User: The target is a PqqD family protein from Polyangiaceae.

Target sequence: MTEPRLPRPNPQVLFTELDDGTGVLLHLDTKFYFTLNAAAVIVWKSLAEPIAEPGVIAERITSLFRVDRETAARDVDSVLREMLEDGLVLPA

Starting minibinder: MSEEELERKLDELRRKVLEGPPEKFEEYMREVKELARFAEKFGREELGEEEFTRGNGLYKGPAN

Backbone model:
Amino acid sequence: MTEPRLPRPNPQVLFTELDDGTGVLLHLDTKFYFTLNAAAVIVWKSLAEPIAEPGVIAERITSLFRVDRETAARDVDSVLREMLEDGLVLPA
Amino acid sequence: MSEEELERKLDELRRKVLEGPPEKFEEYMREVKELARFAEKFGREELGEEEFTRGNGLYKGPAN
């Protein structure tokens, strides 16, 4: 039994990725901009996919970066919470 | 370029994206990408290299 657990990208937020894998979000309504490191870019891009669980994102982070699984899971949860608080993502 | 100047230019581009003709959208996005290099630089400088790389990786810029 699967519950929707991940928020979705807010269509009012513009995303651009830089050559080094970092990125920037521009919230068209609130005017704030946000800088993302390479791991946060992976989190953002994963939200546009049909991924049901944050654990899938954490596994991607662990496979792409030199970070253990528990740290990756904590960081994914933290960044998603901040994205929700700032309106960058919308509740599922 | 200063962070305040970056914010002003991003706000101008925001308005262009929202209000401008649809055929210029690609041009505006290229401008957003050029400014994004400075935004990433300021976020990296504000957090420090270690925190930017190992923290949750999201830096909120000033308003505007």

Expert: All structures and binding outcomes here are computed predictions, untested by experiment.

User: The first round makes the replacement M29→V in binder helix 2, where methionine grazes target L14 and F15. What happens?

Expert: Predicted binding is reduced, and the variant cannot be placed reliably on the target. The shorter, branched valine may suit this helix less well. The starting design remains the parent sequence, the best so far.

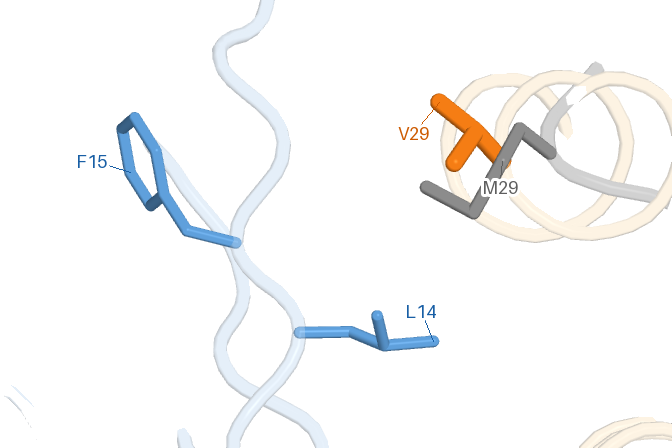
M29→V beside target L14 and F15, with the old side chain gray, the new one orange and target residues blue. Dashes in these pictures mark polar contacts in a single prediction; a bond that most other predictions lack is treated as absent in the text.

User: What about V32→F? This helix 2 valine only brushes target T16.

Expert: Predicted binding is much stronger, and this becomes the parent sequence. The phenylalanine lies against target L14, F15, T16, V24 and L26, probably filling a largely hydrophobic patch that valine cannot span. Binder K33 also gains a hydrogen bond to the target's E17 backbone, while binder T53 loses one to target N37.

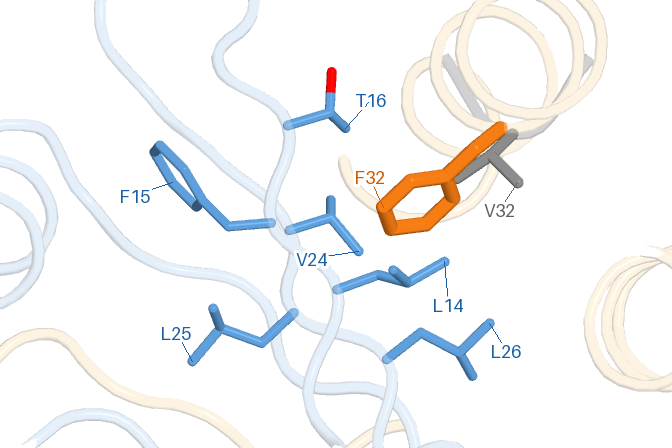
V32→F among target L14, F15, T16, V24 and L26.

User: How do G43→M, L58→I, Y59→R and G61→K fare together? Binder G43 has no stable contact, and L58 touches target F34, L36, V79, E82, M83 and L88. Binder Y59 and G61 pair backbones with target T35 and Y33.

Expert: The set is predicted to boost binding and is carried forward. M43 reaches target T35, I58 contacts fewer residues, and both backbone pairings persist, with K61 also leaning on target Y33. Binder A63 gains a backbone bond to target K31, and T53 regains its bond. Added packing and pairing may help, but no single replacement can be credited.

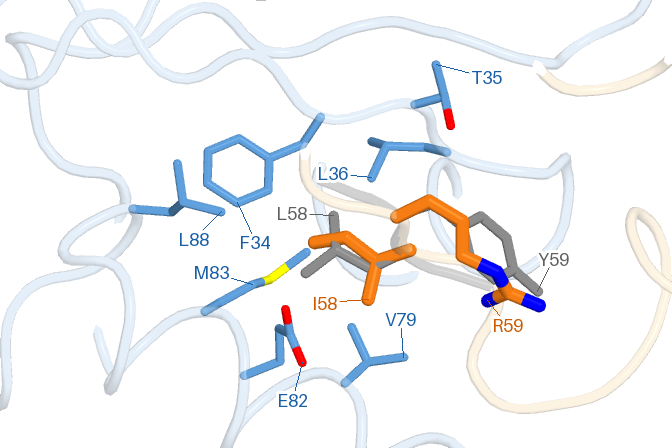
L58→I and Y59→R near target F34, T35, L36 and M83.

User: Binder R14, in helix 1, hydrogen-bonds to the target's L28 backbone and touches its L28 and K31. What does R14→L do?

Expert: Predicted binding is essentially unchanged, so R14 stays. Leucine touches both residues without the hydrogen bond. Removing a positive charge near target K31 may offset that loss.

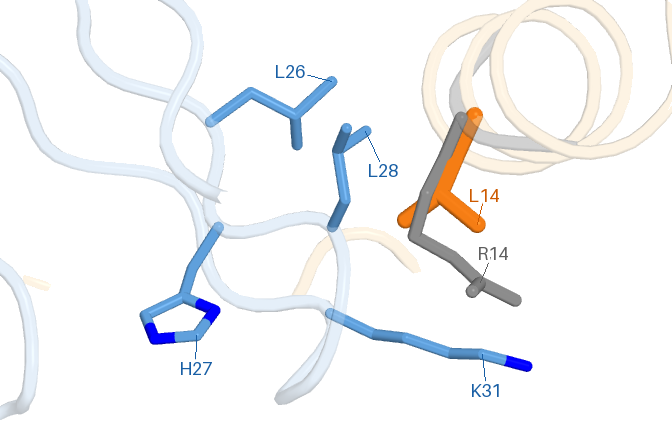
R14→L beside target L28 and K31.

User: This round combines F32→Y, A36→I, N56→Y and K61→W. Binder F32 covers the hydrophobic patch, A36 meets target V24, N56 hydrogen-bonds to target S78, and K61 pairs with target Y33. The result?

Expert: Predicted binding is far weaker, with no dependable bound arrangement, and the set is dropped. A buried hydroxyl or extra bulk could disrupt the fit, though the cause is not isolated.

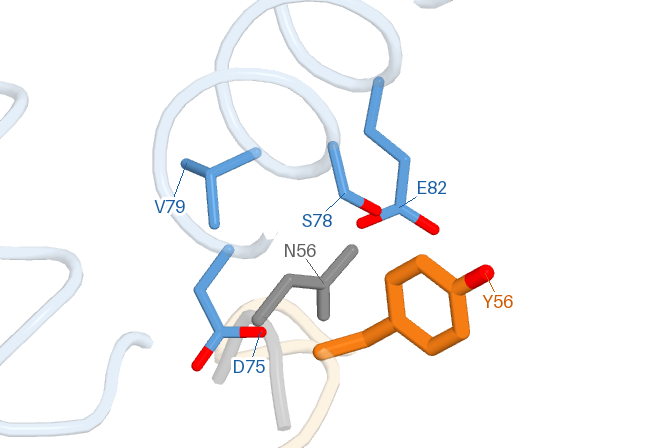
N56→Y near target D75, S78, V79 and E82.

User: And R59→L, where the binder strand pairs with target T35?

Expert: It is inferior by the score, so R59 stays. The backbone bond survives, and the contacts at this position do not explain the decline.

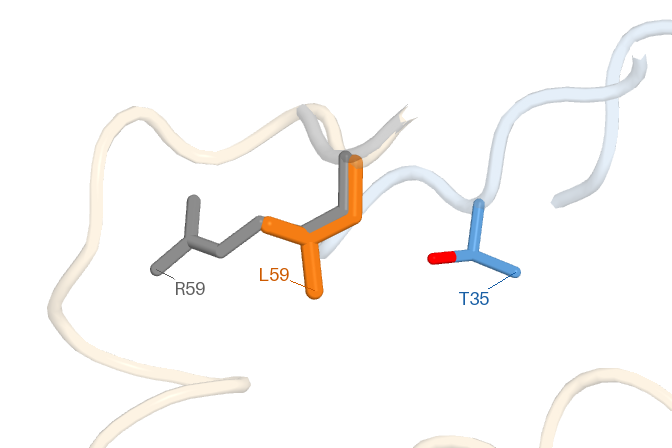
R59→L beside target T35.

User: What of L6→F, R44→K, F52→K and K60→M? Binder L6 skims target Y33, and F52 rests on target T22 and N37. Binder R44 and K60 form salt bridges with target D20 and D86.

Expert: Together they are predicted to diminish binding and are not kept. F6 settles against target Y33, but both salt bridges vanish and K52 hardly reaches target N37. These losses plausibly outweigh the gain.

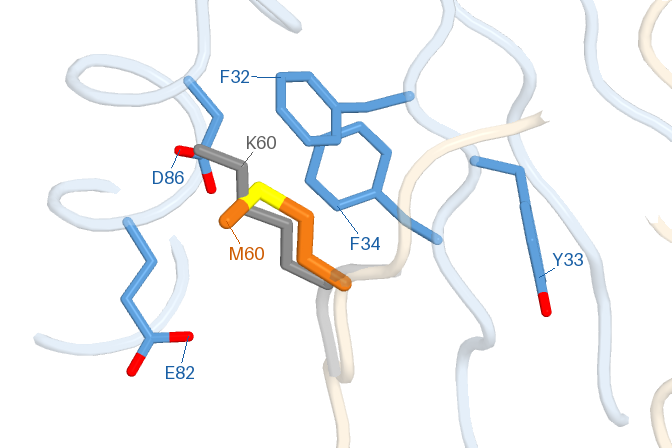
K60→M near target F32, F34 and D86.

User: Binder loop residue G57 shares a backbone hydrogen bond with target N37. How does G57→H compare?

Expert: Predicted binding is weaker, so glycine stays. Histidine keeps that bond and adds contact with N37, but binder T53 and N56 lose their bonds to target N37 and S78. A side chain here may distort the loop.

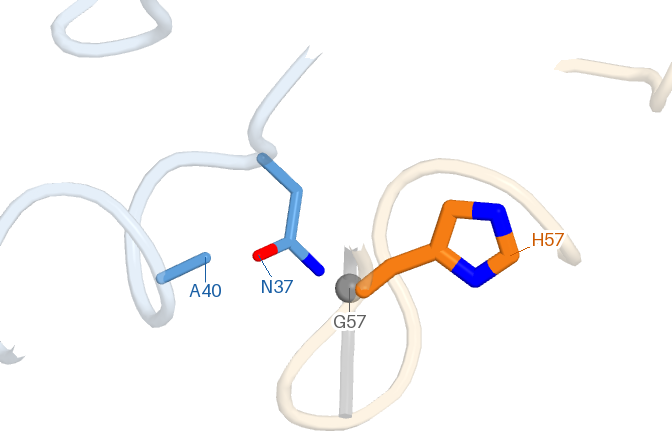
G57→H beside target N37 and A40.

User: In helix 2, binder E40 touches target L18, V24 and T35 and hydrogen-bonds to the target's G23 backbone. What follows from E40→I?

Expert: Predicted binding is improved, and I40 joins the parent sequence. It gives up the hydrogen bond but nestles among target L18, T22, V24 and T35. This fairly nonpolar surface probably suits a hydrocarbon better than a partly buried charge.

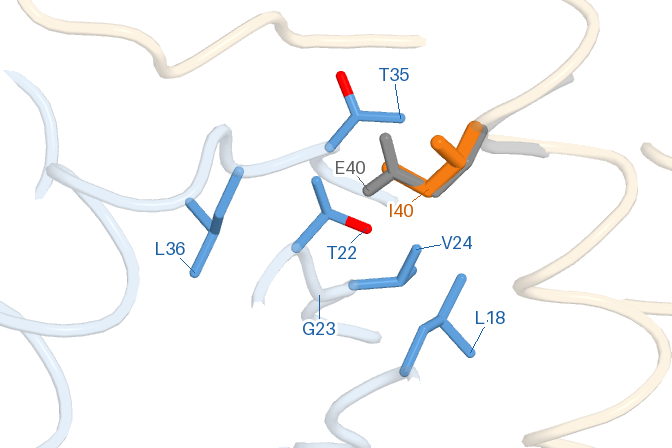
E40→I among target L18, T22, V24 and T35.

User: Consider F52→L, N56→D, I58→Y and A63→E. The old residues contact, respectively, target T22 and N37, S78 and V79, the surface around F34 and L36, and K31. What changes?

Expert: The combination is predicted to be damaging and is discarded. Y58 hydrogen-bonds to target D86 and the E82 backbone, but L52 loses its packing, and D56 and E63 make no lasting contact. The new bonds apparently cannot compensate.

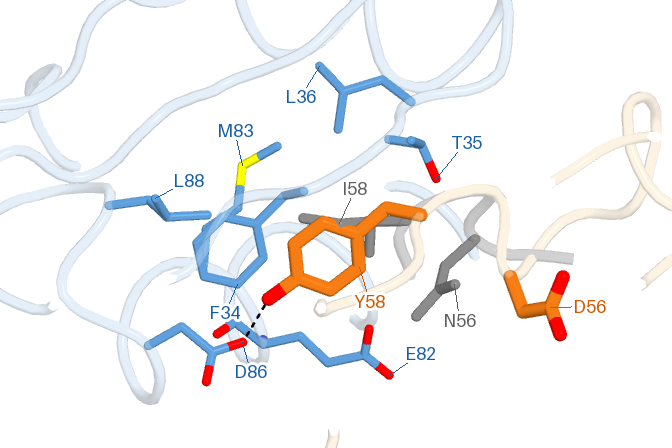
I58→Y and N56→D with target F34, L36, E82 and D86.

User: What about A63→S alone, at the binder's backbone bond to target K31?

Expert: It is predicted to be tolerated, without a gain, so alanine stays. Serine loses steady contact while binder P62 meets target F32, suggesting that this bond is dispensable.

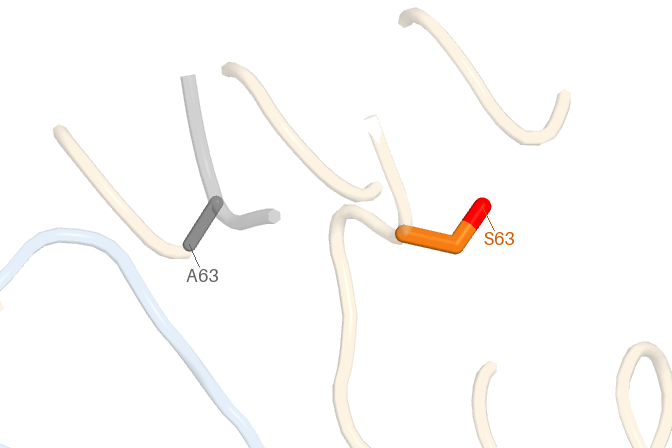
A63→S, with the old binder laid onto the new pose.

User: How about F25→A, A39→L, G57→S and K60→M? Binder F25 touches target L14, A39 touches target Y33, G57 bonds to target N37, and K60 bridges to target D86.

Expert: Predicted binding is reduced, and the parent sequence stands. L39 adds target V24, but the L14 contact, the backbone bond at 57 and the salt bridge disappear. Any of these losses could contribute.

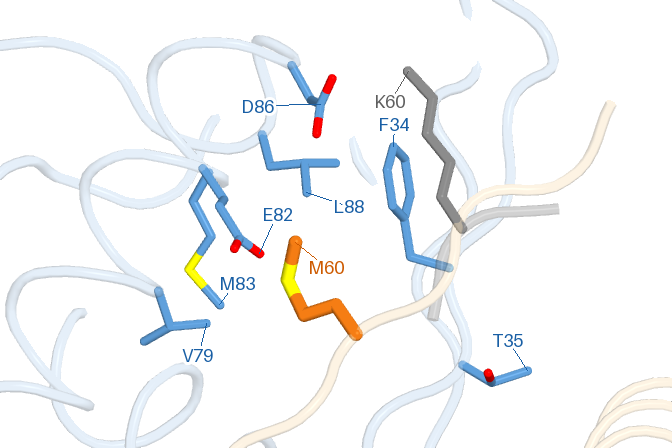
K60→M near target F34 and D86, with the old binder laid onto the new pose.

User: Does R59→F, opposite target T35, make a difference?

Expert: Predicted binding is about level, and R59 is retained. The backbone pairing holds. Since phenylalanine substitutes adequately, lost charge alone is unlikely to explain leucine's result.

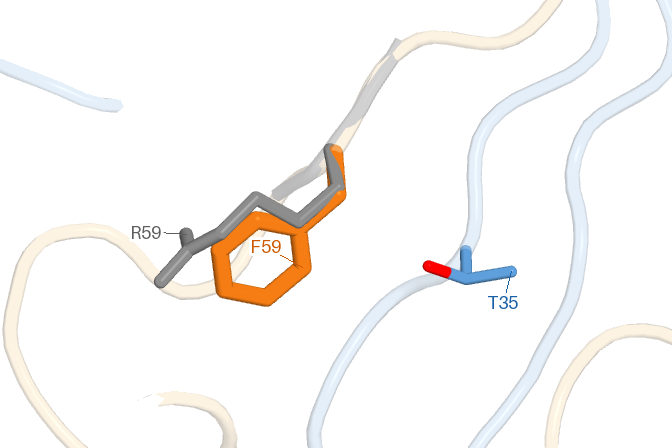
R59→F beside target T35.

User: Next come K33→R, R37→L, K61→T and A63→I. Binder K33 bonds to target T16 and E17, R37 touches target L18, and K61 and A63 pair with target Y33 and K31. How does this round go?

Expert: Predicted binding is effectively unchanged, and none is adopted. R33 trades its hydrogen bonds for a salt bridge with target D19, L37 and T61 preserve their contacts, and I63 adds packing against target K31, F32 and Y33. The changes may balance or each matter little.

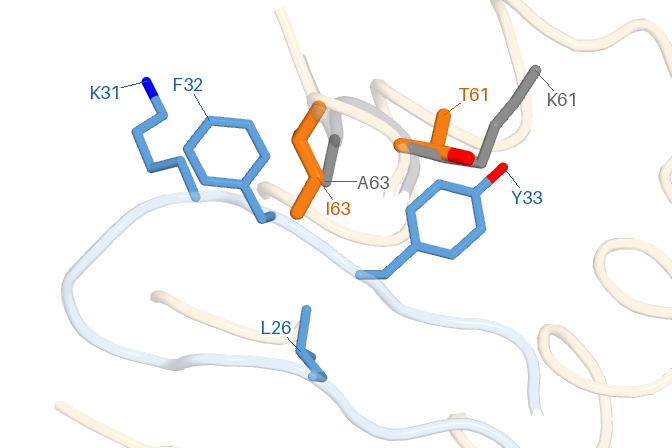
A63→I and K61→T near target K31, F32 and Y33.

User: Binder P62 lightly touches target K31, F32 and Y33. What does P62→V bring?

Expert: It is predicted to be neutral, so proline stays. Valine sits more closely against target K31 and F32, perhaps too near the interface's edge to matter.

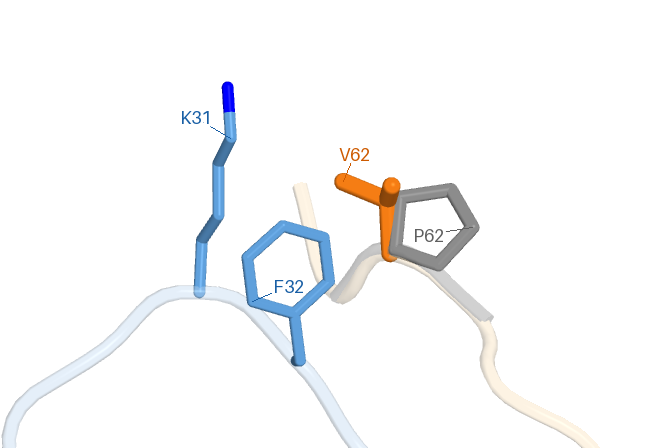
P62→V beside target K31 and F32.

User: And the larger P62→Y at that same light contact?

Expert: It is comparable by the score and is not kept. Tyrosine also lies against target K31 and F32, suggesting that extra packing here adds little.

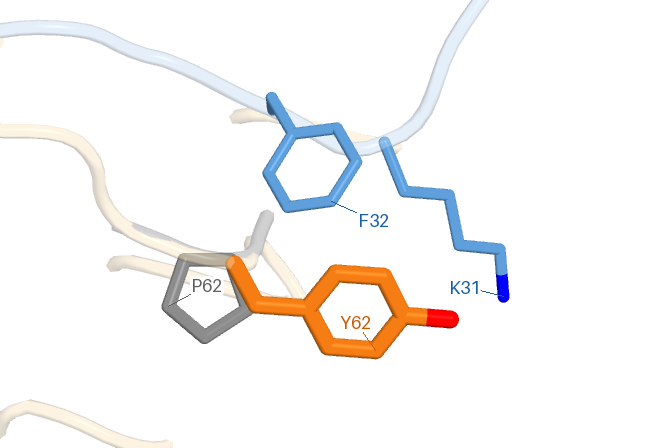
P62→Y beside target K31 and F32.

User: Which design is best overall, and what does this target want?

Expert: The best carries V32→F, E40→I, G43→M, L58→I, Y59→R and G61→K. Its predicted binding is far stronger than the start's, with a confidently modelled interface.

Final sequence: MSEEELERKLDELRRKVLEGPPEKFEEYMREFKELARFAIKFMREELGEEEFTRGNGIRKKPAN

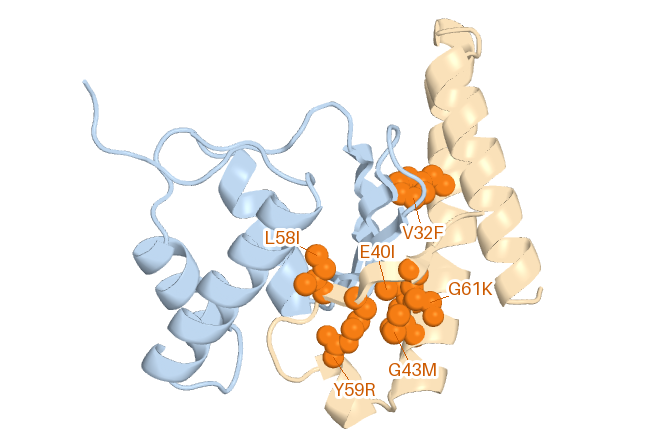
The final complex, with the target pale blue, the binder pale orange and changed side chains as orange spheres.

The predictions favor a hydrophobic face on binder helix 2, with phenylalanine at 32 and isoleucine at 40 covering the target's strands around V24. These two have the clearest individual support. The models also favor a binder strand paired with target Y33 and T35, with an aliphatic residue at 58, arginine or phenylalanine at 59, and glycine at 57 leading into it. Support for binder M43, F52, N56 and the R44 and K60 salt bridges comes only from grouped replacements.

Binder positions 14, 62 and 63 appear permissive. The predictions argue against valine at 29, histidine at 57, leucine at 59, and combinations that remove salt bridges or enlarge several interface residues at once.